# Editing a nanobody against a DUF4351 protein

The target was a bacterial DUF4351 domain-containing protein.

Target sequence: MLMTVAERLEKRGEARGRVEGEAKGRNAILSRQLAKRFGQDIFDISLQERLRSATPEQLDHWAERILDAKTLEEVFEE

Starting nanobody, numbered sequentially along its chain: QVQLQESGGGLVQAGGSLRLSCAASGNSISDDIIGWYRQAPGKEREFVAAINDEGKPSYADSVKGRFTISRDNAKNTVYLQMNSLKPEDTAVYYCASIEYFYWGQGTQVTVSS

Here is the predicted structure of the unmutated complex.
């Protein structure tokens, strides 16, 4: 069924209130993907800080690279 | 939101055993990847072991065969069984939620020769 204009506006307001929650979700998904590809033992302090401080754009970029990278280092290359 | 609290540390003779607990409060960690880390004086904090949401463990080479990580989701707790302890295992041990960056305050393990 089609959403009303009012329902779309409510959903948009909720999405804005969840921006920080979505950033944490991106981090969790990427961390899980990295663990699957490169092992759970890669998460030294440096990597955790890099992931914690990343912008949504960086996280999205790295999520795209993880499928093609041959090494952990290649995920983070420009 | 999630607080992690380590316990079970102490003084033990070389060759001995300790069991560390990482108890979570504030939210469930049943879906989280939980790791144990340690920091010896003058050294950087290093990875020890991790367990994922499916119960698959991973270990640093230095502890393989001696340490066992496990989880009990009903108790919202992760364990590190440490056997055949060596003086080199002396450190503060921390648990962490790897994906969400929550850290405990640490528990001291001291292995005397």
């Amino acid at each position: 069924m089609l959403m009303t204009v009012a329902e779309r506006l409510e959903k948009r307001g909720e999405a804005r209130g969840r921006v920080e929650g979505e950033a944490k979700g991106r981090n969790a998904i990427l961390s899980r993907q990295l663990a699957k590809r490169f092992g759970q033992d890669i998460f030294d302090i440096s990597l955790q800080e890099r992931l914690r401080s990343a912008t949504p754009e960086q996280l999205d970029h790295w999520a795209e690279r993880i499928l093609d990278a041959k090494t952990l280092e290649e995920v983070f290359e420009e | 939101q999630v607080q992690l609290q380590e316990s079970g540390g102490g003084l033990v003779q070389a060759g001995g055993s300790l069991r560390l607990s990482c108890a979570a409060s504030g939210n469930s960690i049943s879906d989280d990847i939980i790791g144990w880390y340690r920091q010896a004086p003058g050294k950087e904090r290093e990875f020890v072991a991790a367990i994922n949401d499916e119960g698959k463990p991973s270990y640093a080479d230095s502890v393989k065969g001696r340490f066992t990580i496990s989880r009990d989701n009903a108790k919202n707790t992760v364990y590190l069984q440490m056997n055949s302890l060596k003086p080199e295992d002396t450190a503060v041990y921390y648990c962490a939620s790897i994906e969400y960056f929550y850290w405990g305050q640490g528990t001291q393990v001291t292995v005397s020769s």

All structures and effects on binding are computational predictions, and none has been measured in an experiment.

## CDR3 and the target helices

The first trial combined E99K and F101M and ranked far lower than the starting design. Binder Glu99 had formed a salt bridge with target Arg32 and rested against Ala28 and Ser31, while binder Phe101 had lain against target Asn27, Leu51 and Arg52. Lysine would put a positive charge beside Arg32, a plausible source of repulsion, but the variant could not be placed reliably and neither edit was tested alone.

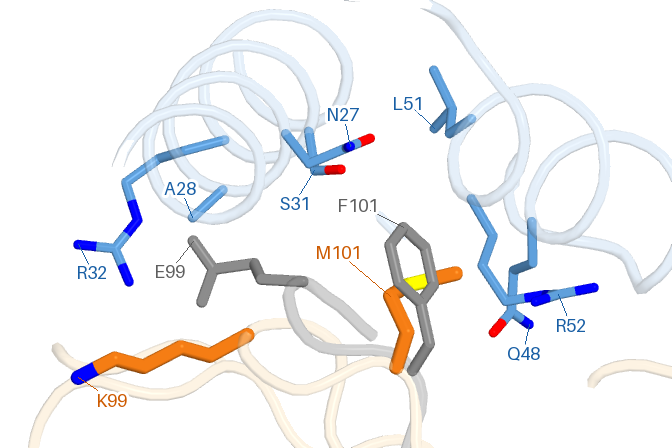
E99K and F101M laid onto the starting pose, with old side chains in gray, new ones in orange and target residues, including Arg32 and Leu51, in blue. Throughout, dashed lines are the polar contacts of just the one model drawn; a bond that most other predictions lack is treated as absent in the text.

Together, D31E, E99Y and Y100M left predicted binding about the same, so the starting design remained the current lead. Binder Tyr99 covered target Ala28, Ser31 and Arg32, suggesting that an uncharged side chain could serve there, and binder Trp103 gained contact with target Gln48. However, binder Glu31 and Met100 made no lasting contact where their predecessors had reached target Arg32 and Ala28, and binder Asp53 lost its salt bridge to Arg32.

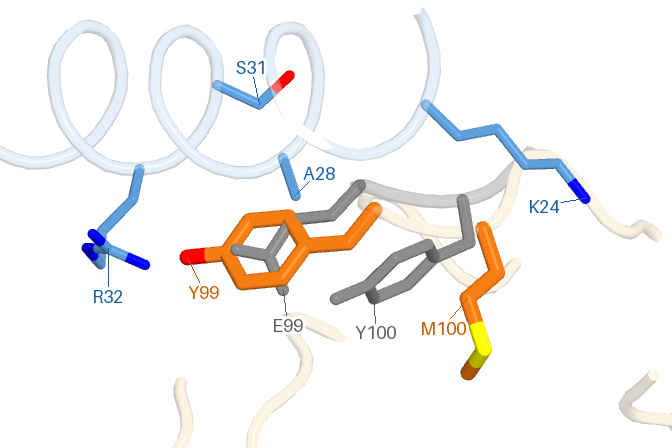
E99Y and Y100M beside target Lys24, Ala28, Ser31 and Arg32.

## CDR2 beside target Arg32 and Gln40

The pair I33Q and D53N was predicted to weaken binding. Binder Ile33 had only grazed target Arg32 and Ala35, whereas binder Asp53 had paired with the charge of Arg32. Asparagine keeps the shape of aspartate without its charge, so it may have surrendered that attraction with little packing in return. No dependable pose emerged to confirm this.

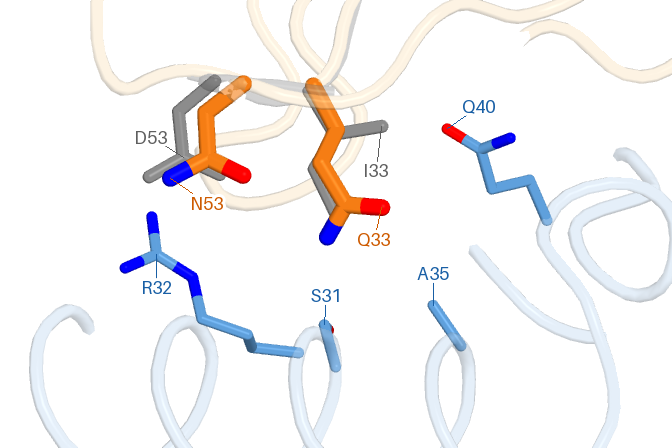
I33Q and D53N near target Arg32, Ala35 and Gln40.

A50H with F101Q ranked far lower than the current lead. Binder Ala50 had sat at the edge of target Gln40, where a histidine ring may have been too bulky. The other edit replaced the aromatic ring next to target Leu51 and Arg52 with a polar amide. The new contacts were uncertain, and this trial could not separate the two effects.

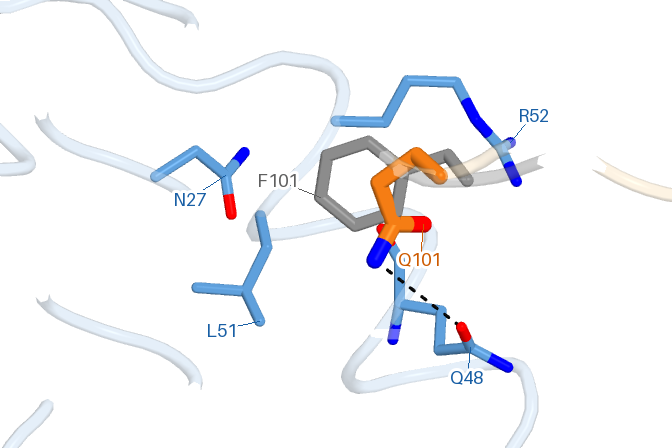
F101Q among target Asn27, Gln48, Leu51 and Arg52.

Combining I51W and F101I was predicted to weaken binding greatly. Binder Ile51 had made only glancing contact with target Gln40, and the much larger tryptophan might have disturbed CDR2. Isoleucine kept position 101 hydrophobic, but its branched shape may have fitted poorly against target Leu51. The model settled on no convincing arrangement.

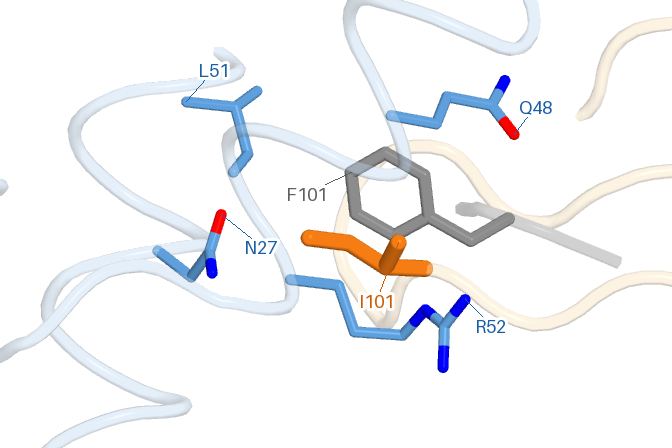
F101I facing target Asn27, Gln48, Leu51 and Arg52.

The next trial, A50K plus N52H, ranked far lower. Both original binder residues had just brushed target Gln40, and both replacements were larger. Crowding against the target loop was a reasonable inference, although the variant's position was unresolved. A residue that makes little contact does not necessarily have room to grow.

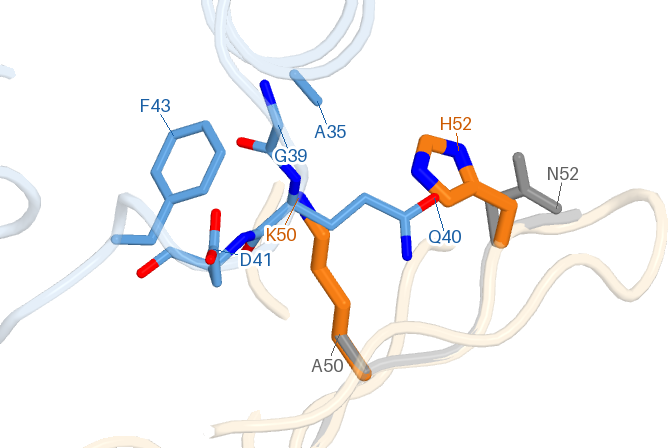
A50K and N52H laid onto the starting pose near target Gln40, Asp41 and Phe43.

## Around target Arg32 and Gln48

D53Y with F101Q was predicted to strengthen binding, and this variant became the current lead. Binder Tyr53 leaned against target Arg32 in place of the old salt bridge, as aromatic rings often do with arginine. Binder Gln101 kept contact with target Leu51 and Arg52 and added a hydrogen bond to Gln48.

The pose shifted, bringing binder Ile33 and Phe47 onto target Phe43 and binder Arg45 near the like charge of target Arg52. Phe47 left target Asp41, and hydrogen bonds from binder Tyr37 to target Gln48 and from the binder's Lys56 backbone to target Gln40 disappeared. F101Q had also appeared alongside A50H, so its partner edit evidently mattered.

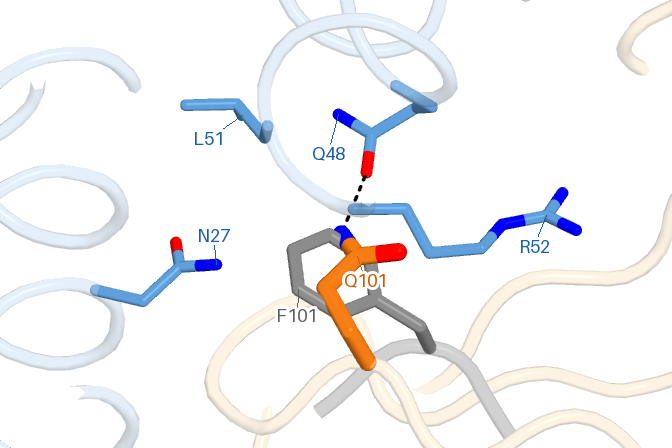
F101Q beside target Asn27, Gln48, Leu51 and Arg52.

Made on this new lead, Y53R and I98R ranked far lower. Binder Tyr53 had rested on target Arg32, and Ile98 on target Phe43 and Gln48. No reliable pose was found, but one arginine probably faced a like charge while the other put a charge against a hydrophobic ring.

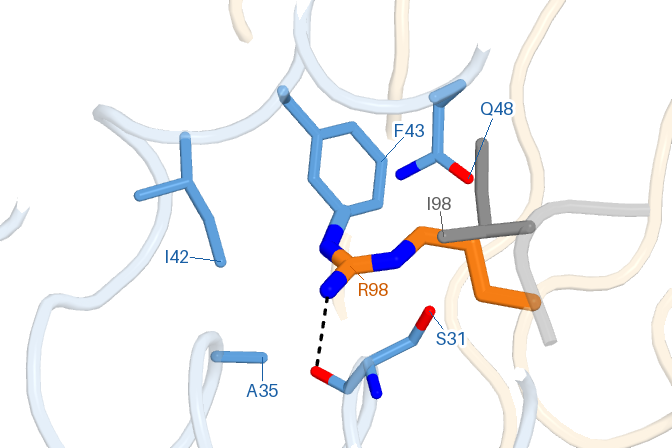
I98R near target Ile42, Phe43 and Gln48.

Changing CDR3 with I98Y, E99T and Y100F was predicted to weaken binding. Binder Tyr98 stayed on target Phe43 and added hydrogen bonds with Ser31 and Gln40, while binder Asn52 and Lys56 also bonded to Gln40 as the pose moved. Against that, binder Thr99 lost glutamate's salt bridge to target Arg32 and its backbone hydrogen bond to Ala28. Binder Phe100 no longer held target Lys24 or Ala28, and binder Ile33 left Phe43. Losses along the helix may have outweighed gains at the loop.

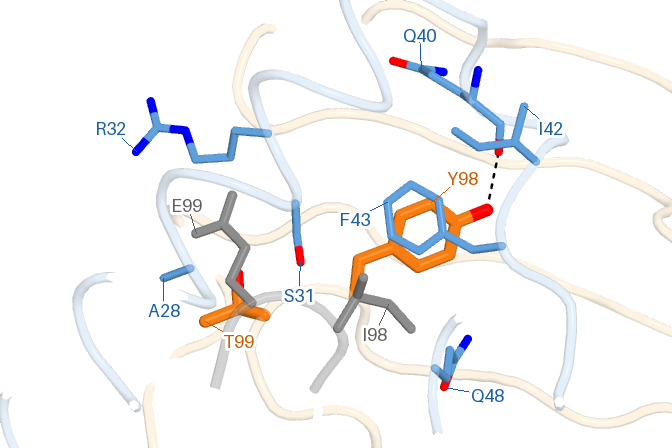
I98Y and E99T with target Ala28, Arg32, Gln40 and Phe43.

A variant carrying D31Y and S58L ranked far below the current lead. Binder Asp31 had held target Arg32 through a backbone hydrogen bond and a salt bridge, the latter impossible for tyrosine. Binder Ser58 had fitted against target Gln40 and Phe43, where leucine may have needed too much room. The new contacts could not be determined.

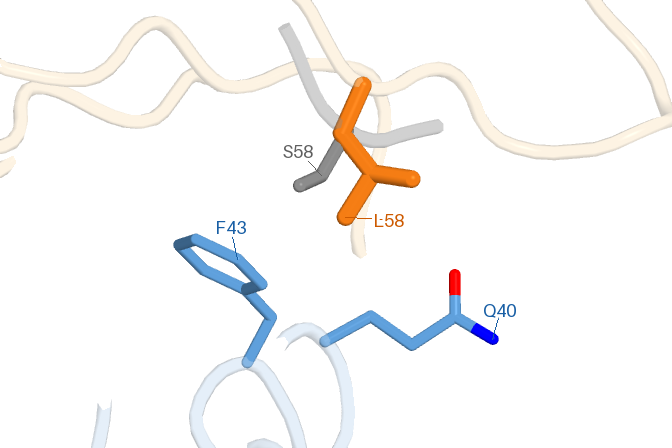
S58L next to target Gln40 and Phe43.

Y53P, Y100F and Q101N together were predicted to weaken binding sharply. Proline removed the ring that had met target Arg32 and would constrain the CDR2 backbone. Phenylalanine dropped a hydroxyl from the residue lying on target Lys24 and Ala28, and asparagine shortened the amide's reach toward target Gln48. With no trustworthy pose, any of these could have contributed.

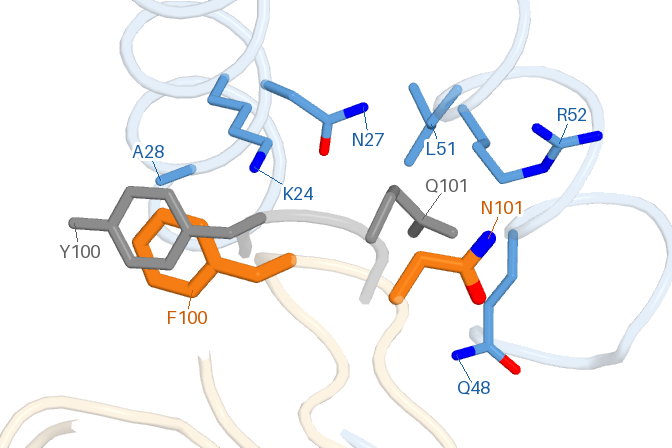
Q101N and Y100F near target Lys24, Ala28, Gln48 and Leu51.

## CDR2 and the target loop at Phe43

With S58K and Y59R, the design ranked lower. Binder Lys58 retained serine's contact with target Phe43 but lost that with Gln40. Binder Arg59 scarcely reached Gln40, to which the Tyr59 backbone had been hydrogen-bonded. A looser hold on this glutamine was the likely cost.

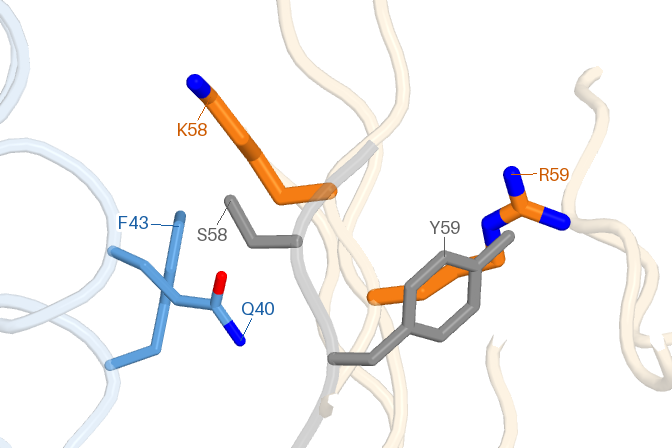
S58K and Y59R beside target Gln40 and Phe43.

A50G and Y102L ranked higher and were carried forward. Both reduced direct contact: binder Gly50 only skimmed target Phe43, on which alanine had rested, and Leu102 gave up tyrosine's contact with target Lys24. Elsewhere, binder Gln101 gained a hydrogen bond to the backbone of target Arg52, binder Trp103 met target Ile45, and binder Arg45 no longer sat near Arg52. The benefit may have come from these indirect changes, despite lost backbone hydrogen bonds at binder Tyr59 and Glu99.

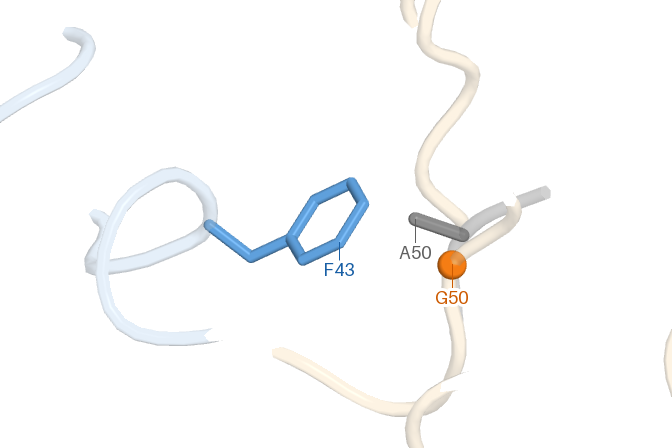
A50G next to target Phe43.

Introducing I51S and S58D was predicted to weaken binding. Local contacts did not explain why, since binder Ser51 still grazed target Phe43 and Asp58 still lay against Gln40 and Phe43. Binder Arg45 did return to the vicinity of target Arg52, possibly restoring some repulsion.

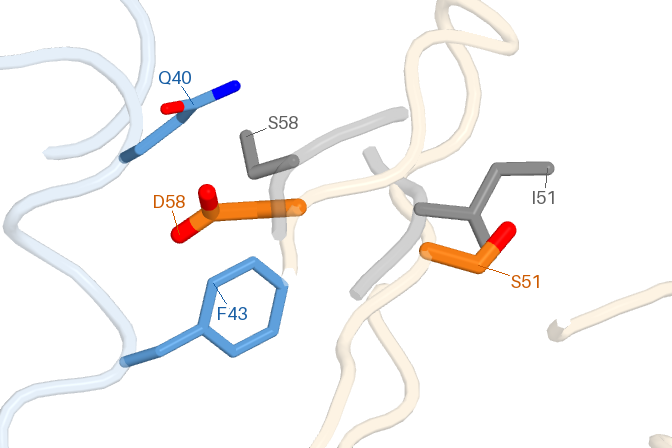
S58D and I51S near target Gln40 and Phe43.

## Between the target loop and the Arg32 helix

G50L paired with Y53F ranked far lower than the current lead. Binder Gly50 had lain just within reach of target Phe43, and Tyr53 against target Arg32. The variant had no well-defined pose, but leucine, like histidine and lysine earlier, may have overfilled position 50. A cost from losing the tyrosine hydroxyl could not be excluded.

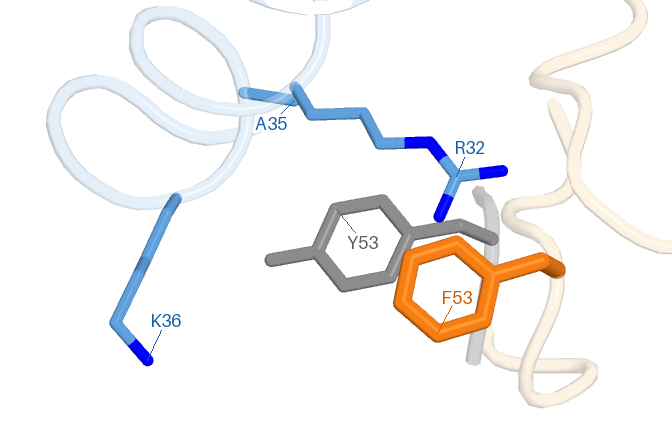
Y53F laid onto the current lead's pose beside target Arg32, Ala35 and Lys36.

The combination of G50A, S97G and E99I was predicted to strengthen binding and became the current lead. Binder Ile99 gave up the salt bridge but spread across target Ala28, Ser31 and Arg32, while binder Asp31 now paired with the charge of Arg32. The restored Ala50 made a backbone hydrogen bond to target Gln40, and Gly97, like serine before it, had no stable contact.

The pose shifted as well. Binder Ile33, Tyr37 and Phe47 stopped pressing on target Phe43, with Ile33 moving to Gln40 and Tyr37 regaining its hydrogen bond to Gln48. Hydrophobic cover on the helix, with Arg32 still paired, may explain the gain, though no edit was isolated.

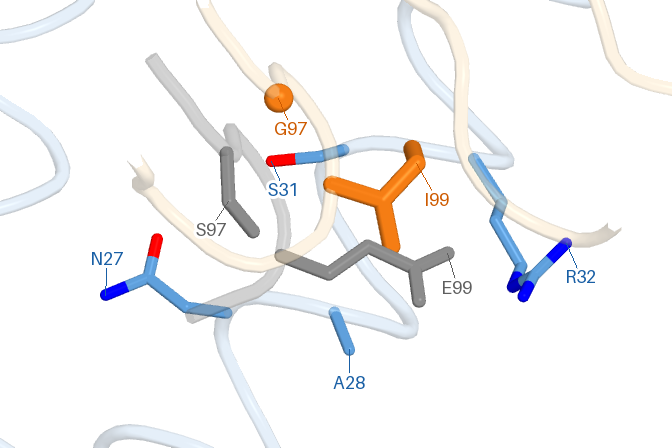
E99I and S97G with target Asn27, Ala28, Ser31 and Arg32.

## The whole interface

The best design carried D53Y, S97G, E99I, F101Q and Y102L. It ranked far higher than the start, and its interface was predicted with moderate confidence.

Final sequence: QVQLQESGGGLVQAGGSLRLSCAASGNSISDDIIGWYRQAPGKEREFVAAINYEGKPSYADSVKGRFTISRDNAKNTVYLQMNSLKPEDTAVYYCAGIIYQLWGQGTQVTVSS

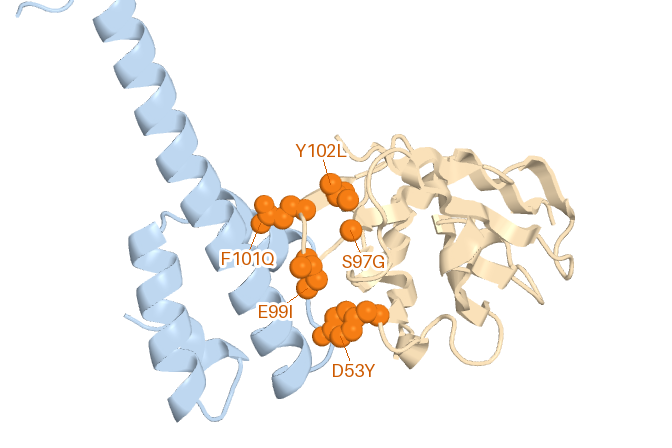
The final complex, with the target in pale blue, the binder in pale orange and side chains that differ from the start as orange spheres.

Along the target's Arg32 helix, the predictions favored an acidic partner combined with close packing. Binder Asp31 supplied the salt bridge, hydrophobic Ile99 covered the helix, and Tyr100 touched target Ala28 and hydrogen-bonded to Arg32. Tyrosine at 53 and glutamine at 101 were favored as a pair, although in the final model Tyr53 had no steady contact and Gln101 lay against target Asn27.

At the target loop, the predictions favored small or polar binder residues around Gln40, namely Ala50, Asn52 and Ser58, with hydrophobic Ile98 on target Phe43. The unedited framework also carried the interface: Tyr37, Arg45 and Trp103 met target Ile45, and Phe47 met target Asp41.

The predictions disfavored bulky side chains at binder position 50, replacement of Ser58, and positive charges at 53, 98 or 99. Each of these was tried only alongside other edits, so they remain patterns to avoid rather than isolated effects.